Student: The target is a bacterial molybdopterin oxidoreductase: MEREFVCIICPNGCRIRVEYEGTNIKNITGDECPKGKDYVKNEIINPLRVFTGSVLVEKGDFSLVSVKTPVPIPKEYLKKIGEMTRRIKVEAPIEIGQVIASNLLDNNIDLIATRKVNIINK

The starting minibinder is: SEYEEAIENALELAEQALEERGLKMTKKLVRELRRRAEKALKEADEDDLWSVANNVAEAFVEAVMRSS

This is the structural model for those sequences.
Amino acid sequence: MEREFVCIICPNGCRIRVEYEGTNIKNITGDECPKGKDYVKNEIINPLRVFTGSVLVEKGDFSLVSVKTPVPIPKEYLKKIGEMTRRIKVEAPIEIGQVIASNLLDNNIDLIATRKVNIINK
Amino acid sequence: SEYEEAIENALELAEQALEERGLKMTKKLVRELRRRAEKALKEADEDDLWSVANNVAEAFVEAVMRSS
């Protein structure tokens, strides 16, 4: 598998080509940029993704609230975080940016609300 | 499989969300949500299965609640 990156670490914008299988890097070519090589290696070996999901809401005008991680997290955690959200329930009202869960997996992973949910009948 | 687990996750999430409003996941609703989830997951990246399943279930729940 081959992928081309444009390095954003420095103003030169080096083009780096990577040949790999899964997380096994076979070859890296392109303009020499030590930090650019590290950036590309991390993207292949430890890809980061933003988690998005939904959490149950009690006493709200909707029974679900959309949530996300504030920053990208290792993609290997996405499924586990998804499973954990099934066990989370929060009470309205909920504001955008409100922390719904914190320090998941003992790894400083938080979930924040991405929508407002008002109290129903109150 | 992770595919099937994501579908079951969507069904469970929708059931819990509807139950919060005293609504029931009927056999008809289960079939429809499963159909929508299967369609969406065929197009999804393997890394996004759980997020896609959650999005489908949330949209489905909102549609059911608006028609109730």

Tutor: Structures and outcomes here are all computed, so a prediction rather than an assay decides each verdict.

Student: Does W50D reduce the binder's affinity for the target?

Tutor: Yes, predicted affinity drops sharply. W50, on binder helix 3, lies against the target's K79, G82 and E83. With aspartate, no reliable binding arrangement emerges, probably because a small charged group cannot replace a broad ring. The starting design remains the template, our best so far.

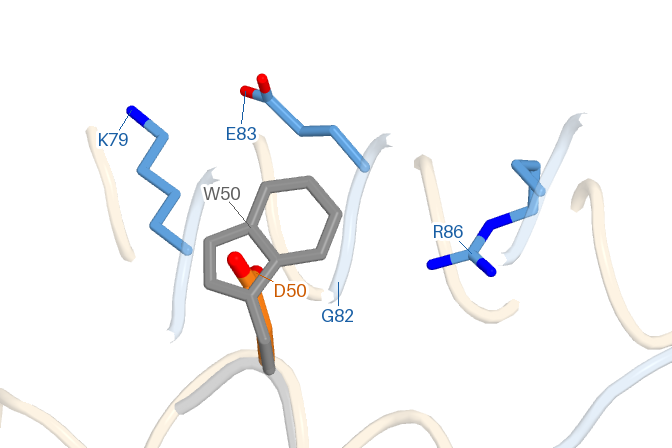
W50D is overlaid on the earlier pose near target K79, G82, E83 and R86, with the old side chain gray, the new orange and target residues blue. Throughout, dashed lines are the polar contacts of just the one model drawn; the text follows the consensus of the predictions, so the two can differ.

Student: Is the E2D variant a stronger binder than the template, or a weaker one?

Tutor: Stronger, by prediction. On binder helix 1, both acids form a salt bridge with target K79, so the contacts don't explain the gain. E2D joins the template.

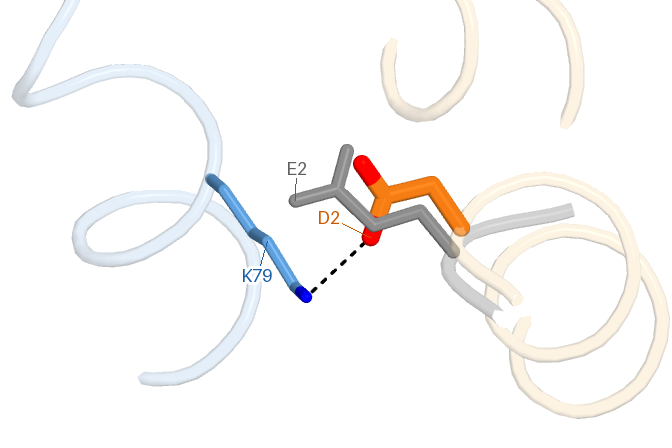
E2D is shown beside target K79.

Student: Does S51H undermine what the template does well?

Tutor: No, it is predicted to keep pace. The helix 3 serine hydrogen-bonds to target T52, including its backbone. Histidine loses the backbone bond but still hydrogen-bonds to T52 and rests against it, which may compensate. The template keeps serine.

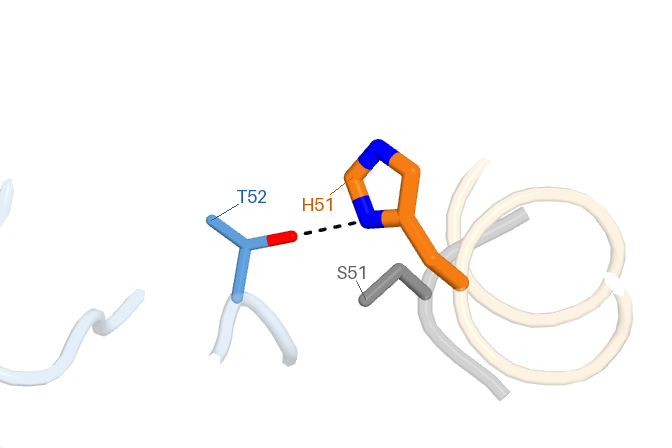
S51H is shown beside target T52.

Student: What happens to binding with S68Q?

Tutor: Predicted binding stays put. Neither residue at the binder's tail touches the target consistently, and S68 stays.

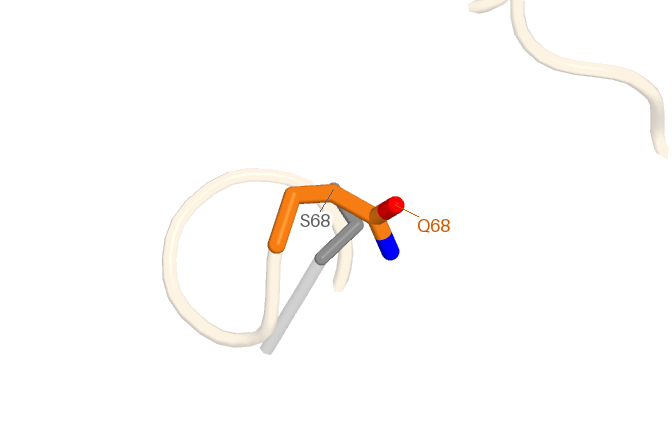
S68Q is shown with no target residue close enough to draw.

Student: Does W50H reduce affinity?

Tutor: Yes, computed affinity falls steeply, so W50 stays. Histidine keeps none of tryptophan's contacts with target K79, G82, E83 and R86. Binder L13, S51 and N54 also lose contacts, though binder D48 gains a salt bridge to target R49. The smaller ring seems unable to cover this helical surface.

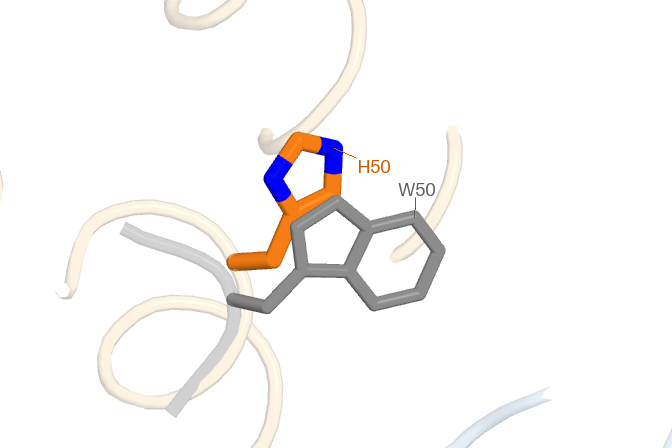
W50H is shown with the old binder overlaid on the new pose and no target residue close enough to draw.

Student: Does N54Y make a stronger or weaker binder?

Tutor: A stronger one, as modelled. The helix 3 asparagine touches only target G53. Tyrosine also reaches F51, G82 and R86 and hydrogen-bonds to the G82 backbone, suggesting that its ring fills spare room while its hydroxyl anchors it. Elsewhere, binder E12 gains a salt bridge to target R86. N54Y is carried forward.

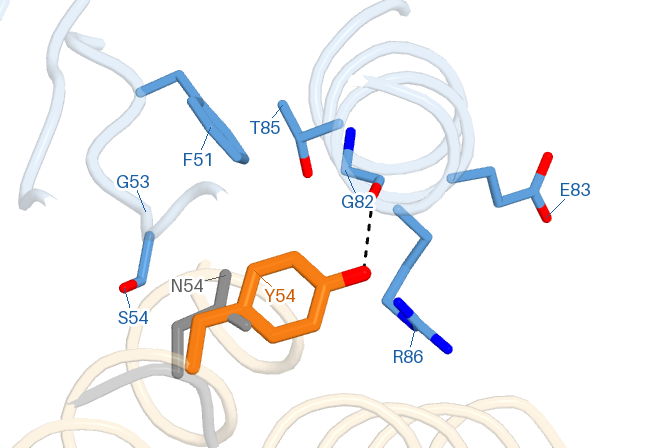
N54Y is shown among target residues including F51, G53, G82 and R86.

Student: Does Q16M undermine the new template?

Tutor: No, it holds level in the prediction. On helix 1, methionine keeps glutamine's contact with target L56 but loses its hydrogen bond to R86, which therefore looks dispensable. Q16 stays.

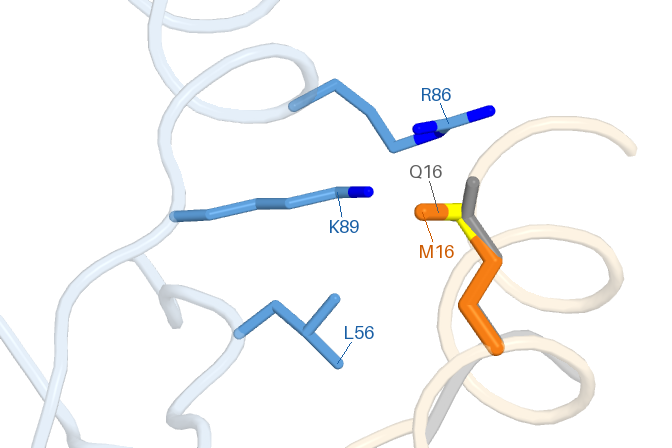
Q16M is shown with target L56, R86 and K89.

Student: Suppose the next round introduces A17L. What happens?

Tutor: Predicted binding decreases greatly. The helix 1 alanine nestles against target L64, with a backbone hydrogen bond to target S63. Leucine leaves the binder's placement uncertain, plausibly because it is too bulky for so close an approach. A17 stays.

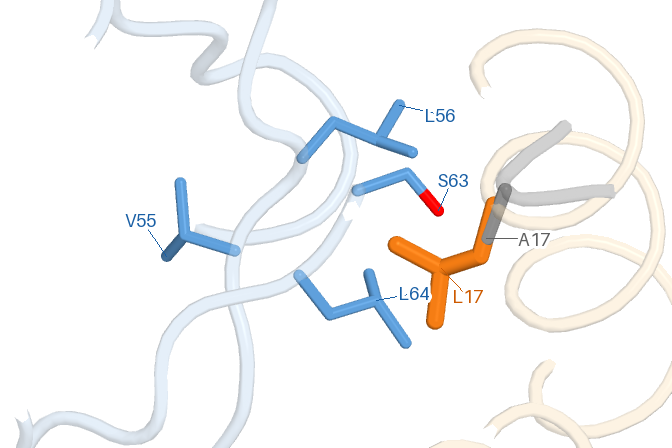
A17L is overlaid on the earlier pose near target V55, L56, S63 and L64.

Student: Do N9H and L13K together reduce affinity?

Tutor: Yes, the predicted loss is large, and neither is kept. On helix 1, N9 touches target R86, while L13 meets target L56, L64 and R86. The variant yields no trustworthy complex. Putting lysine's charge against those leucines may be costly, but the two effects cannot be separated.

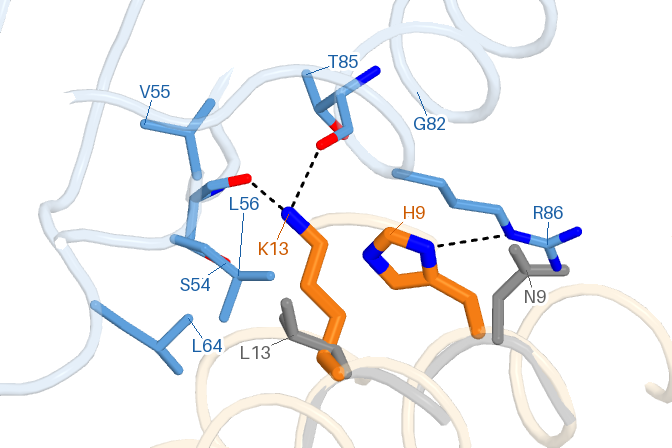
N9H and L13K are shown with target residues including L56, L64 and R86.

Student: Is a variant with L13V and E58Q stronger or weaker?

Tutor: Much weaker, by prediction, so the template stands. Binder E58, on helix 3, hydrogen-bonds to target S54, lies against F62, L64 and S66, and pairs with R115. The variant has no dependable placement. Glutamine removes the charge and valine shortens the hydrophobic reach at position 13, and either could be responsible.

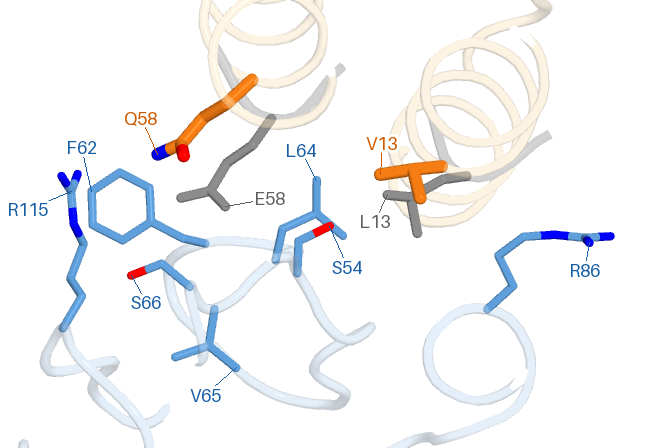
L13V and E58Q are shown with target residues including S54, L64, R86 and R115.

Student: Do N9D and R21A undermine the template?

Tutor: No, they are predicted to build on it, and both helix 1 substitutions are kept. D9 still touches target R86 and adds a backbone hydrogen bond to it. A21 only grazes target S63, giving up arginine's hydrogen bond to the G60 backbone and its contact with I120. Binder L13 also loses target L56. An acid may suit the positive R86, but neither substitution can take the credit alone.

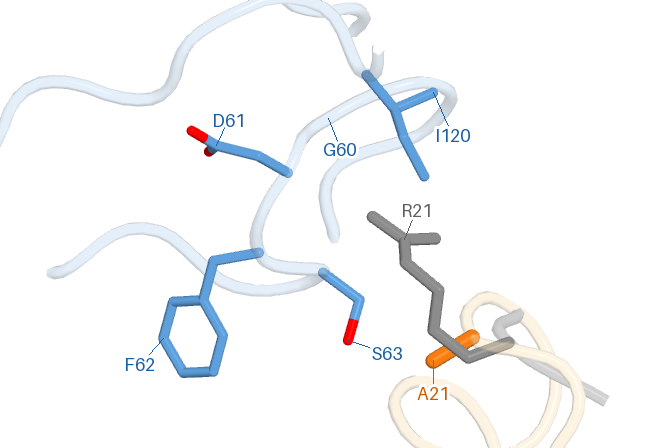
R21A is shown with target G60, D61, F62, S63 and I120.

Student: What happens with Y3R and E58R?

Tutor: Modelled binding decreases, and both are dropped. Position 3, on helix 1, makes no lasting target contact either way. R58 keeps the hydrogen bond to target S54 but loses the salt bridge to R115, which now has binder R66 nearby. Charge mismatch is a likely cause, though Y3R may contribute.

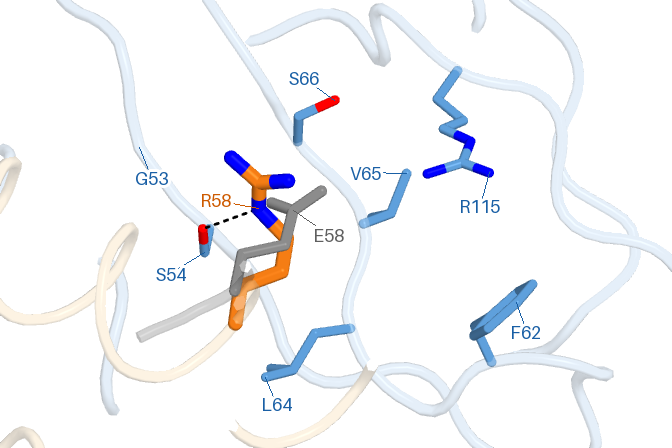
E58R is shown with target residues including S54, L64, S66 and R115.

Student: Do L13F and S51P reduce affinity?

Tutor: Yes, expected affinity falls a long way, and neither is kept. In the template, L13 fits against target S54, L64 and R86, and binder S51 bonds to the target's T52 backbone. No convincing complex emerges afterward. Phenylalanine might crowd its site, or proline might distort helix 3.

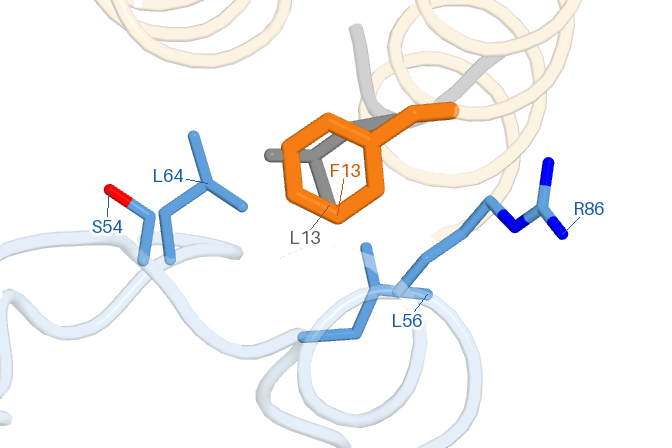
L13F is shown with target S54, L56, L64 and R86.

Student: Is the D2W variant stronger or weaker?

Tutor: Neither, as it is predicted to bind about equally. Tryptophan loses the salt bridge to target K79 but still leans on that lysine, so packing may stand in for charge pairing here. D2 stays.

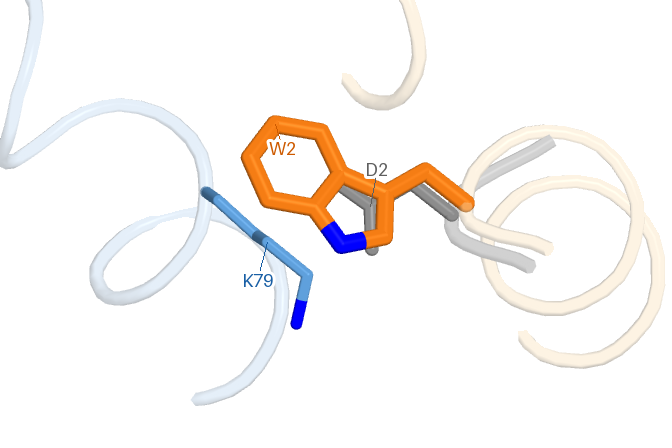
D2W is shown beside target K79.

Student: Does E62I undermine the template?

Tutor: No, computed binding keeps pace. On helix 3, isoleucine retains the contact with target F62 and gives up a salt bridge to R115, perhaps tolerably because binder E58 still supplies one. E62 stays.

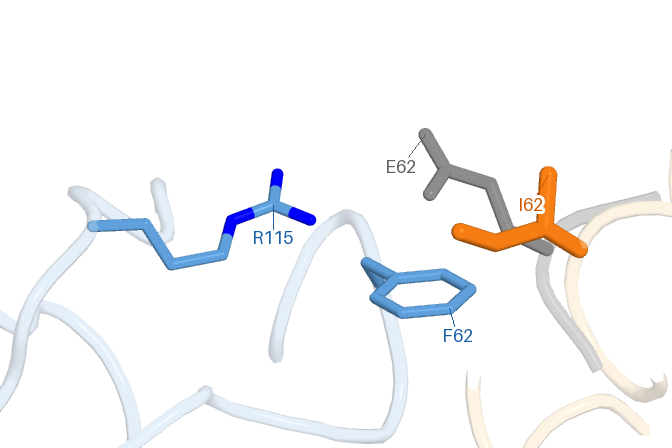
E62I is shown with target F62 and R115.

Student: What if S51L goes in?

Tutor: Predicted binding decreases sharply, so serine stays. Leucine touches target T52 without hydrogen-bonding to it, and binder D9 and L13 lose packing against target R86 and S54, respectively. Since histidine is tolerated, the missing polar group seems a likelier cause than size alone.

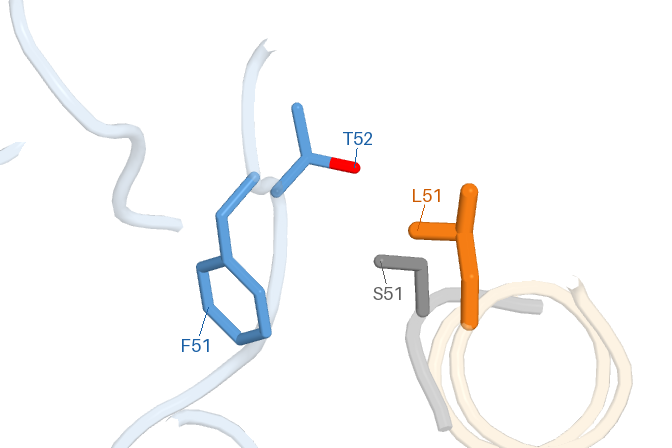
S51L is shown with target F51 and T52.

Student: Do Q16R and A17G reduce affinity?

Tutor: Yes, predicted affinity falls, and neither is kept. R16 still touches target L56 and now bonds to the R86 backbone. G17 keeps the backbone bond to target S63 but loses L64, while binder L13 and V61 lose target R86 and F62, respectively. Removing alanine's methyl may cost packing and helix stability, though this round doesn't isolate it.

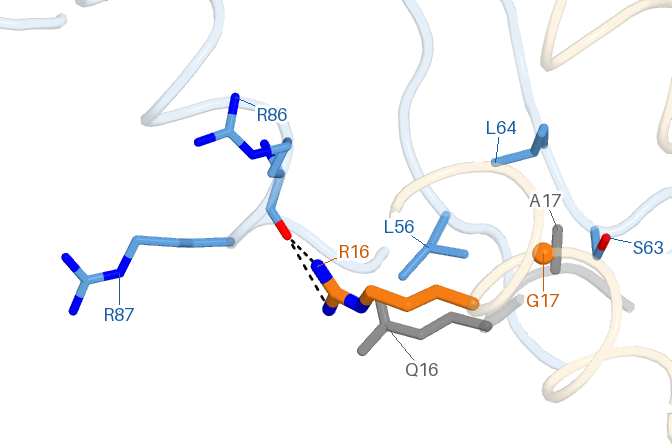
Q16R and A17G are shown with target L56, S63, L64, R86 and R87.

Student: Which design comes out best overall?

Tutor: The one carrying E2D, N9D, R21A and N54Y, which has a confidently modelled interface and is predicted to bind far better than the start: SDYEEAIEDALELAEQALEEAGLKMTKKLVRELRRRAEKALKEADEDDLWSVAYNVAEAFVEAVMRSS

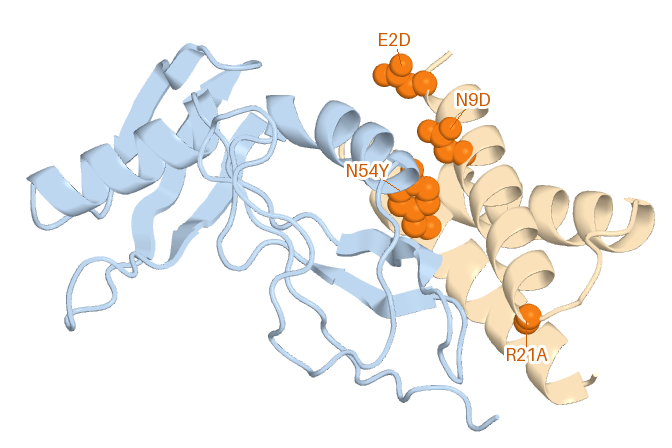
The final complex shows the target in pale blue and the binder in pale orange, with side chains changed from the start as orange spheres.

Student: So what does this target want from a binder?

Tutor: The predictions favor large aromatics on helix 3, W50 and Y54, against the target surface around G82, and a hydrogen-bonding side chain at 51 for target T52. They also favor L13 and a small A17 against target L64, an acid at 58 facing target R115, and D9 near target R86 together with A21, although much of that evidence comes from paired substitutions. Aspartate does better than glutamate at 2, while positions 2, 16, 62 and 68 each tolerate a different kind of side chain. The predictions argue against shrinking W50, against leucine at 17 or 51 and, less certainly, against replacing L13 or removing the negative charge at 58.